# Nanobody variants against an ankyrin repeat protein

The target is an ankyrin repeat domain-containing protein from the Terrabacteria group.

Target sequence: MNNKKRYPVLHTEEEIIQRLCFLIINKNTAEFEYRLNQGIDPNIKVEGTPILMIASQFSLIDIEDKRAFEIVQLLLRYGANPLETDLTGKNAIDLLLTESEKEEKQLQSLFPSFIPYQKREILSHVI

Starting nanobody, numbered sequentially rather than by an antibody scheme: EVQLVESGGGLVQAGGSLRLSCVASGIPLGSFILAWYRQPPGNERDWVATILSSVTKYADSVKGRFTVSRDNAKNTLYLQMNSLEPEDTATYYCWDQRNNIWGQGTLVTVSS

Predicted complex (target, then binder):
Amino acid sequence: MNNKKRYPVLHTEEEIIQRLCFLIINKNTAEFEYRLNQGIDPNIKVEGTPILMIASQFSLIDIEDKRAFEIVQLLLRYGANPLETDLTGKNAIDLLLTESEKEEKQLQSLFPSFIPYQKREILSHVI
Amino acid sequence: EVQLVESGGGLVQAGGSLRLSCVASGIPLGSFILAWYRQPPGNERDWVATILSSVTKYADSVKGRFTVSRDNAKNTLYLQMNSLEPEDTATYYCWDQRNNIWGQGTLVTVSS
């Protein structure tokens, strides 16, 4: 039971947002899953942007490190809605269909082994 | 159209400080992933620092000396560089991950 104390206790929404952003940047999937399991809302927004969109954008930067995409998978598993929109009216699906195709072409020119399976998994949660 | 413009570079003696700015236009900086990179003369571009919201991460070579921040009201990303070393000599670029847009860079020269 005491082994569970290694993670800081979070008291405010601002602390939660800061910690989740920290876990995304550092690709810490173990603590990210712990936080979701403790009941943190997987639909939380950071300055109006759903955290699913932030995690999705980040997962496209380093396609060889699966931990970034594992955070996207965790969010979807815990009930993140890929139709939630940011302040411009875009959602995670819109991002993948338009912005990701541009980034995908640029990434494929630099990393020819890039595989866009992330798009397929996110879309499977629309229904 | 999204544009990033860096400024604040120049010549400084070792041990000195500079503050770089990156002004964005065409899109609010908000919750986007933003980063500083640098390209030393004759070398590849190296990652320096990343900011997402208020959360930051630094390359080991600059940790404790450089601070990234942003001012959403001014749509500006900052890099405060302290205790500069000759090895910090480079062209510094800001990068917007969402649009994959780079600024044109600002040159920092640290003399011994």

All structures and effects on binding are a prediction model's estimates, not measurements.

## Val55 to Met and Gln97 to Lys

Let's talk about Val55 to Met with Gln97 to Lys: together they greatly hurt predicted binding. In the starting design, Val55 in CDR2 nestles against target Gln18, Cys21, Phe22 and Ile25. Gln97 in CDR3 hydrogen-bonds to the target's Glu103 and Gln57 backbone. The variant has no reliable pose, so either swap could be responsible. The starting design remains the current lead.

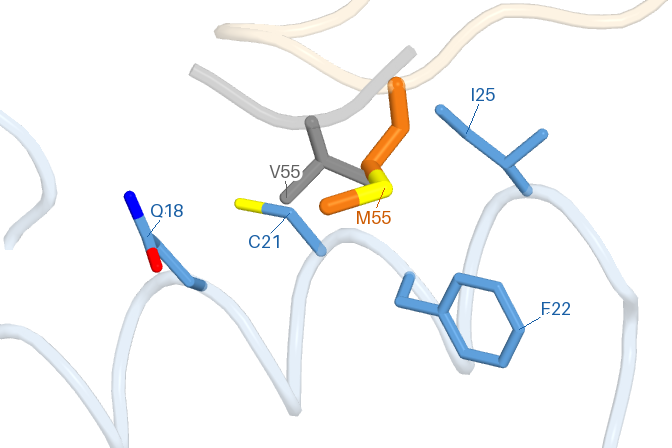
Val55 to Met, old side chain gray and new orange, with target Gln18, Cys21, Phe22 and Ile25 in blue. Here and below, any dashes link polar atoms that lie close in one sampled model; the text counts only contacts that most of the models share.

## Ser54 to Gly

If Ser54 to Gly is engineered into this binder, the target is expected to find it a roughly unchanged partner. This CDR2 serine hydrogen-bonds to target Gln18, which glycine only grazes, suggesting that the bond is dispensable. The current lead keeps serine.

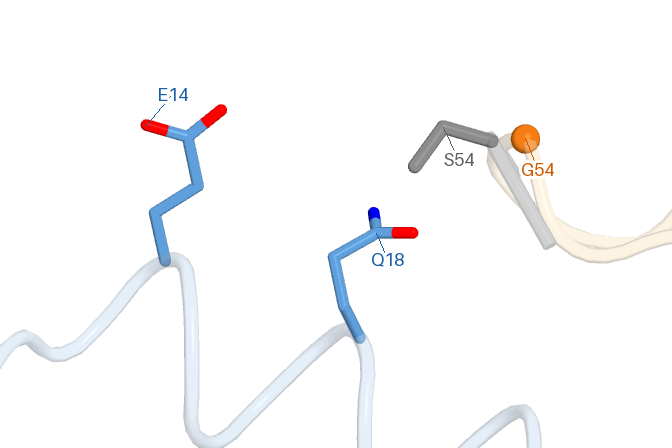
Ser54 to Gly beside target Glu14 and Gln18.

## Ser53 to Asp

The binder is modified through Ser53 to Asp, and its predicted affinity falls. Ser53 in CDR2 hydrogen-bonds to target Glu47, while the variant cannot be placed with confidence. Aspartate probably replaces a hydrogen-bond donor with a charge that repels the glutamate. The swap is dropped.

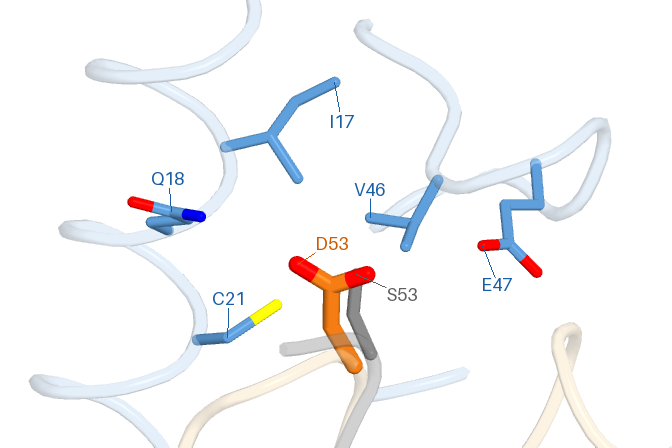
Ser53 to Asp near target Gln18, Val46 and Glu47.

## Ser31 to Lys

Re: Ser31 to Lys, the binder is predicted to hold the target far more loosely. Ser31 in CDR1 hydrogen-bonds to Thr49 in a target loop. With lysine, no convincing complex emerges, perhaps because a long side chain has no room there. Serine stays.

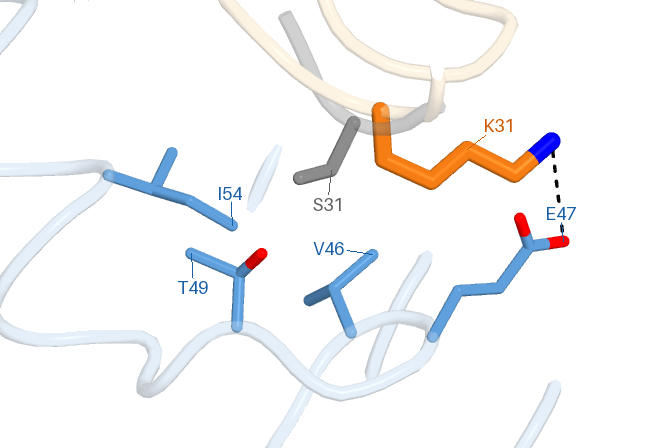
Ser31 to Lys near target Val46, Glu47 and Thr49.

## Leu52 to Asp, Ser54 to Asn and Val55 to Thr

The combination of Leu52 to Asp, Ser54 to Asn and Val55 to Thr appears highly detrimental to modelled binding. Leu52 in CDR2 rests on target Cys21, Ile25 and Ile54, sharing a largely nonpolar surface with binder Val55. The variant has no dependable pose and is set aside. Burying polar groups there is probably costly, though no single swap is isolated.

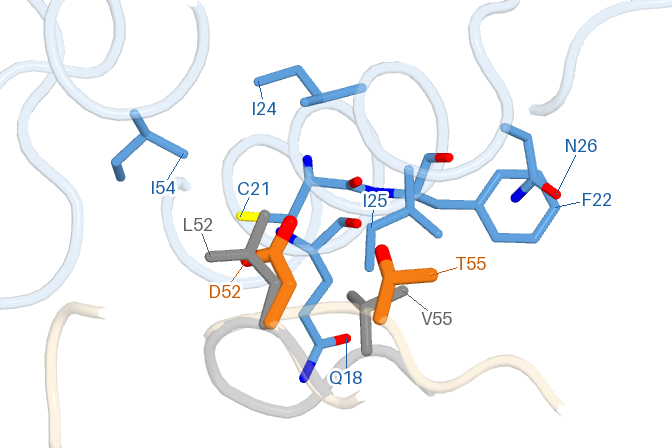
Val55 to Thr and Leu52 to Asp, laid onto the earlier pose, with target Cys21, Phe22, Ile25 and Ile54.

## Ser31 to Asp

Let's talk about Ser31 to Asp, which badly hurts predicted binding. The arrangement in which serine bonds to target Thr49 gives way to an uncertain one. Target Glu47 may repel aspartate, but lysine also fails, so size or the burial of any charge is the likelier shared problem. The current lead stands.

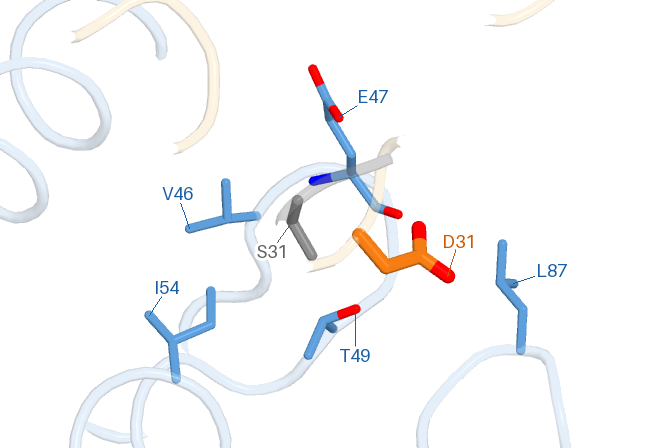
Ser31 to Asp near target Glu47, Thr49 and Ile54.

## Leu52 to Phe

If Leu52 to Phe is built in, the target is predicted to find the binder a much looser partner. Leucine fits against target Cys21, Ile25 and Ile54, whereas phenylalanine leaves the pose unresolved. Both are hydrophobic, so the larger, rigid ring probably has an unsuitable shape. Leucine is retained.

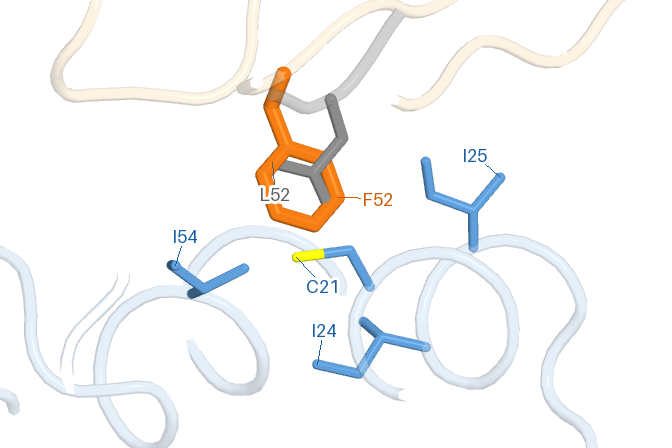
Leu52 to Phe among target Cys21, Ile24, Ile25 and Ile54.

## Ser31 to Gly and Gln97 to Arg

The binder is modified through Ser31 to Gly and Gln97 to Arg, and its computed affinity rises. Where serine bonds to target Thr49, Gly31 makes backbone hydrogen bonds with both Glu47 and Thr49, perhaps because it can approach more closely.

Arg97 gives up glutamine's hydrogen bonds, lies along target Gln57, Leu60 and Ile61, and forms a salt bridge with target Glu99. Its long stem and charged tip suit that mixed surface. Binder Arg98 also loses its close approach to the like-charged target Lys90. Neither swap can be credited alone, and both enter the current lead.

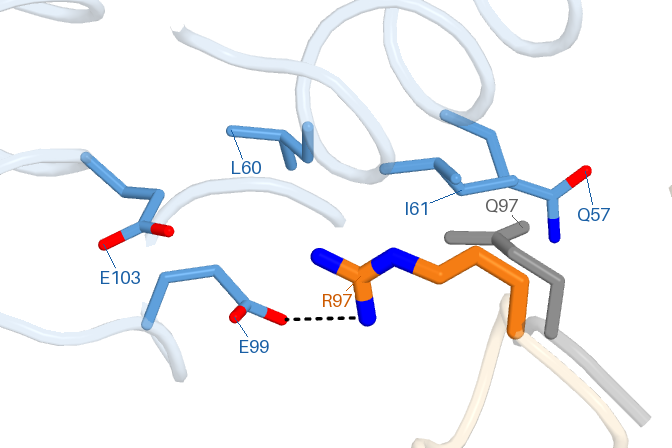
Gln97 to Arg with target Gln57, Leu60, Ile61, Glu99 and Glu103.

## Ser54 to Lys

Re: Ser54 to Lys, the modelled binder grips the target more tightly. Serine offers only a hydrogen bond to target Gln18. Lysine leans on that residue, makes a backbone hydrogen bond with it, and reaches target Glu14 for a salt bridge. The added charge pair plausibly explains the gain, and Lys54 is carried forward.

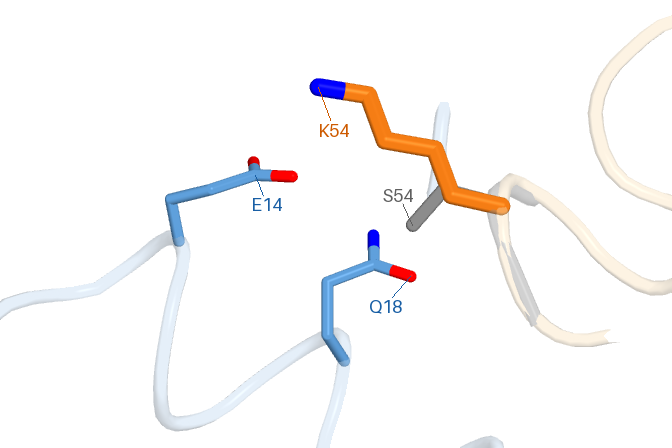
Ser54 to Lys beside target Glu14 and Gln18.

## Gly31 to Arg, Phe32 to Arg and Arg97 to Tyr

Combining Gly31 to Arg, Phe32 to Arg and Arg97 to Tyr appears severely detrimental to predicted binding. In the current lead, Gly31 bonds to the target loop, Phe32 makes only glancing contact, and Arg97 covers target Gln57, Leu60 and Ile61. The variant lacks a credible pose and is dropped. Crowding at binder position 31 would fit the earlier results, but the other swaps may contribute.

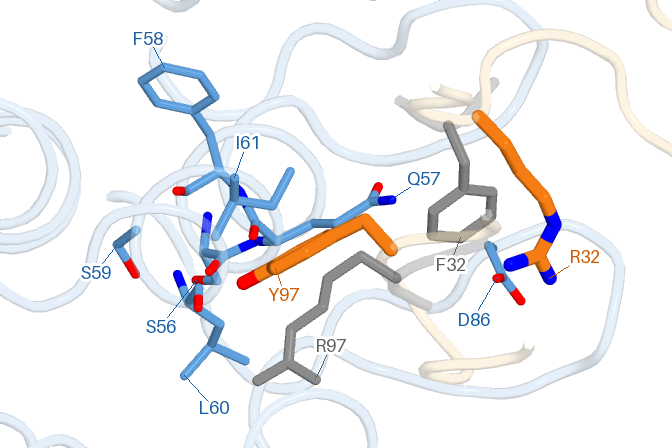
Arg97 to Tyr and Phe32 to Arg, laid onto the earlier pose, with target Gln57, Leu60, Ile61 and Asp86.

## Pro28 to Thr

Let's talk about Pro28 to Thr: it leaves predicted binding about the same. Neither residue at this CDR1 position touches the target consistently. Binder Ile33 loses contact with target Ile54 at no evident cost. The current lead is unchanged.

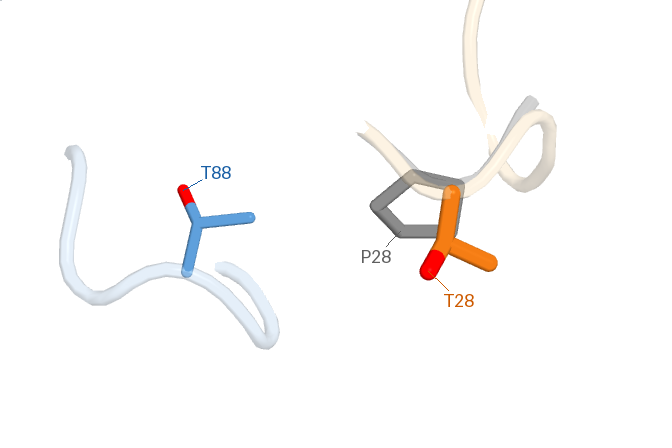
Pro28 to Thr, shown with target Thr88.

## Val55 to Tyr

If Val55 to Tyr is introduced, the target is expected to find the binder a far weaker partner. Valine sits against target Cys21, Phe22 and Ile25, but with tyrosine the binder cannot be reliably positioned. As at binder position 52, an aromatic ring probably overfills the space. Valine stays.

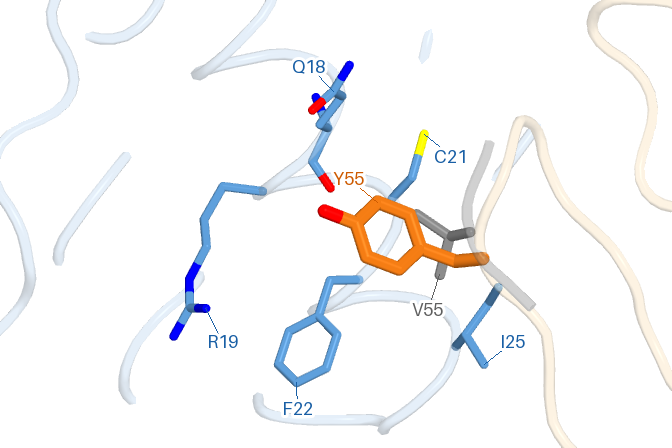
Val55 to Tyr with target Gln18, Cys21, Phe22 and Ile25.

## Phe32 to Arg

The binder is modified through Phe32 to Arg alone, and its predicted affinity rises. This CDR1 phenylalanine skims target Thr49, Gln57 and Asp86, while arginine just brushes target Thr88.

Elsewhere, binder Arg97 gains a hydrogen bond to the backbone of target Gln57, and binder Arg98 settles against that same residue. Binder Ile33 loses its backbone bond with target Gln57 and its contact with target Ile61, and binder Ser53 releases target Glu47. These trades do not clearly explain the gain. Arg32 joins the current lead, which suggests that its earlier companions, Arg31 and Tyr97, account for that variant's decline.

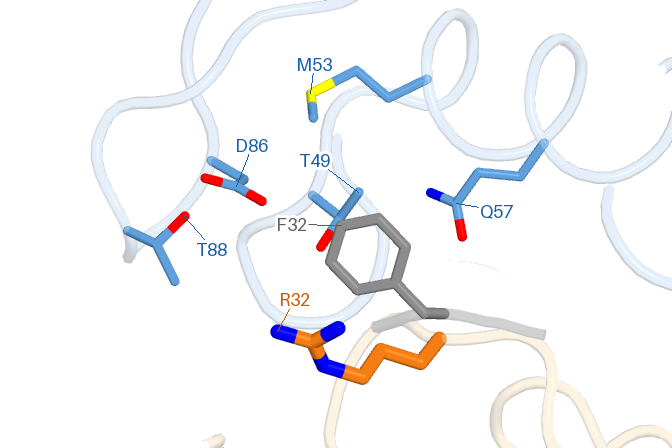
Phe32 to Arg with target Thr49, Gln57, Asp86 and Thr88.

## Pro28 to Thr, Leu34 to Val and Ser53 to Ala

Re: Pro28 to Thr, Leu34 to Val and Ser53 to Ala, the variant is computed to bind more loosely. CDR1 positions 28 and 34 have no lasting target contact before or after. Ser53 now hydrogen-bonds to target Gln18, whereas alanine merely grazes target Val46 and Glu47. Binder Lys54 also loses its backbone bond with target Gln18, and binder Ile33 slips off target Ile54. These losses may matter, but cannot be assigned to one swap. The variant is set aside.

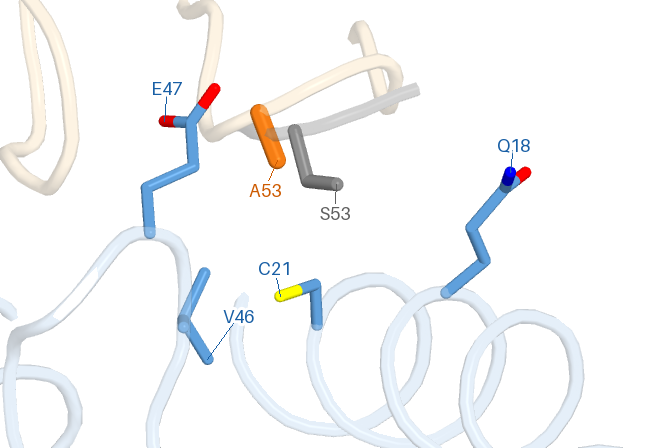
Ser53 to Ala with target Gln18, Cys21, Val46 and Glu47.

## Pro28 to Thr, Ser53 to Ala and Asn99 to Thr

The set of Pro28 to Thr, Ser53 to Ala and Asn99 to Thr appears beneficial to modelled binding. Ala53 again gives up the bond to target Gln18, lightly touching target Cys21, Val46 and Glu47. Binder positions 28 and 99, the latter in CDR3, make no stable contact in either form. Binder Arg97 loses its bond to the backbone of target Gln57, and binder Arg98 no longer rests on that residue.

The contacts do not account for the improvement. Comparison with the previous variant points to keeping Leu34, adding Thr99 or both, perhaps through loop shape. All three swaps enter the current lead.

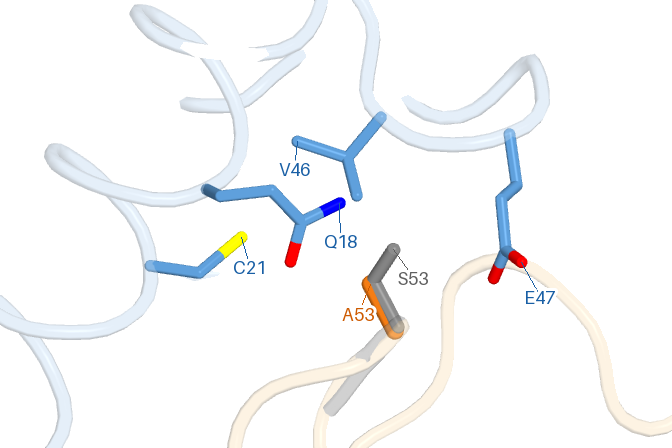
Ser53 to Ala near target Gln18, Cys21, Val46 and Glu47.

## Gly31 to Asp and Arg97 to Asn

Let's talk about Gly31 to Asp with Arg97 to Asn, a pair that sharply hurts predicted binding. Gly31 bonds to target Glu47 and Thr49, while Arg97 hydrogen-bonds to target Gln57 and lies against it and Ile61. The variant has no trustworthy pose and is dropped. Asp31 is suspect from its earlier result alone, though the shorter Asn97 may also lose contact.

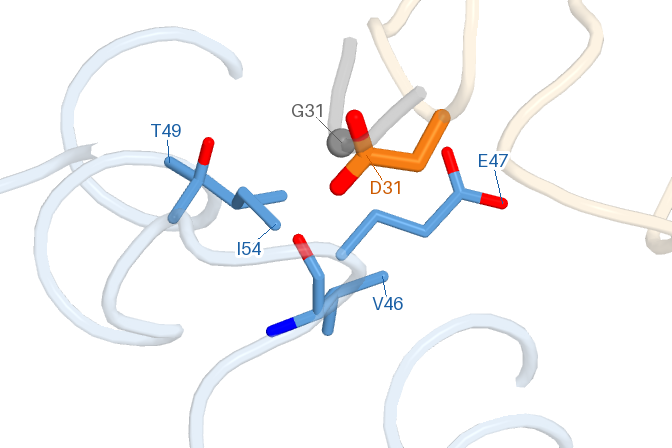
Gly31 to Asp near target Val46, Glu47 and Thr49.

## Gly31 to Pro and Thr50 to Pro

If Gly31 to Pro and Thr50 to Pro are engineered in, the predicted partnership is much looser. Gly31 holds the target loop through backbone bonds, and Thr50 in CDR2 scarcely reaches target Ile25. No clear pose results. Proline lacks an amide hydrogen and restricts the backbone, so either swap could distort its surroundings. Neither is kept.

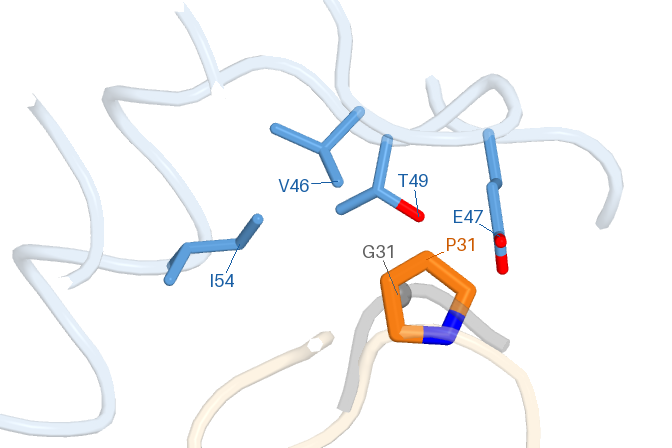
Gly31 to Pro near target Glu47, Thr49 and Ile54.

## Leu52 to Phe, revisited

The current lead is modified through Leu52 to Phe, and its computed affinity falls steeply. Leucine still contacts target Cys21, Ile25 and Ile54, and phenylalanine again leaves the placement uncertain. The intervening swaps seem to have made no room for the ring, so leucine stays.

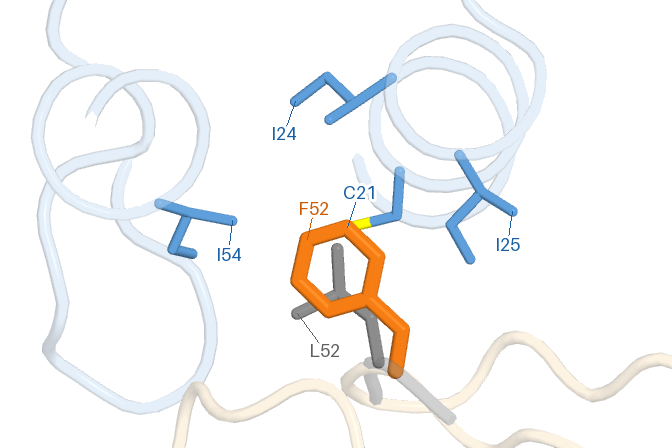
Leu52 to Phe with target Cys21, Ile24, Ile25 and Ile54.

## Gly31 to Thr

Re: Gly31 to Thr, the binder is predicted to bind far more loosely. Glycine makes backbone bonds with target Glu47 and Thr49, whereas threonine yields no dependable complex. Even this modest, uncharged branch seems too bulky, which supports a size limit here. Glycine is retained.

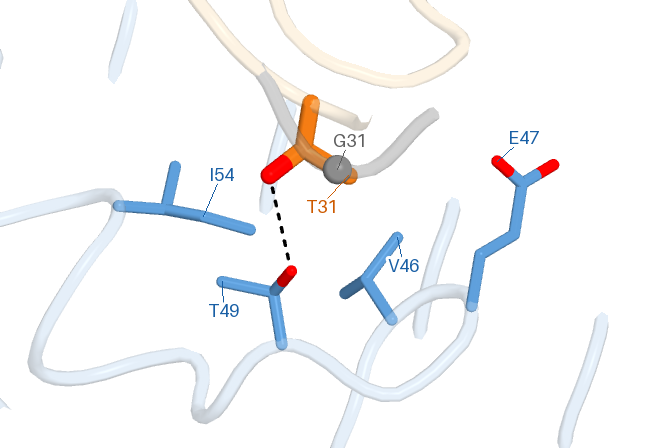
Gly31 to Thr with target Val46, Glu47, Thr49 and Ile54.

## The resulting design

The best design overall carries Pro28 to Thr, Ser31 to Gly, Phe32 to Arg, Ser53 to Ala, Ser54 to Lys, Gln97 to Arg and Asn99 to Thr. It is predicted to bind far better than the start, with a confidently modelled interface.

Final sequence: EVQLVESGGGLVQAGGSLRLSCVASGITLGGRILAWYRQPPGNERDWVATILAKVTKYADSVKGRFTVSRDNAKNTLYLQMNSLEPEDTATYYCWDRRTNIWGQGTLVTVSS

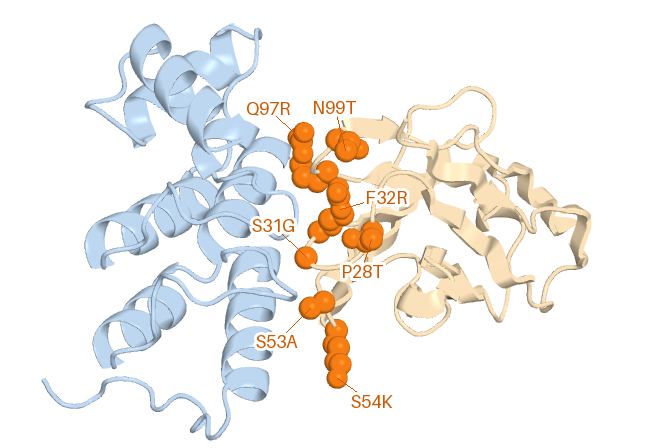
The whole final complex, with the target pale blue, the binder pale orange and side chains that differ from the start as orange spheres.

## What this target wants

The predictions favor aliphatic side chains against the target's helices. Binder Leu52 and Val55 together cover target Cys21, Phe22, Ile25 and Ile54. Binder Ile33 extends the interface over target Ile54, Gln57 and Phe58, while binder Lys57 and Trp95 rest on target Ile25 and Ile61, respectively.

Around this patch, they favor well-placed positive charges: binder Lys54, framework Arg70 and Arg98 pair with target Glu14, Glu47 and Asp86, respectively. Glycine at binder position 31, bonding to the target loop, is favored together with a long arginine at 97, lying along target Gln57 and Ile61. Binder Arg32 also helps in the models, despite little direct contact.

The predictions argue against anything larger than serine at binder position 31, aromatic rings at 52 or 55, and aspartate at 53. Making 52 and 55 polar also looks unfavorable, although that evidence comes only from combined swaps.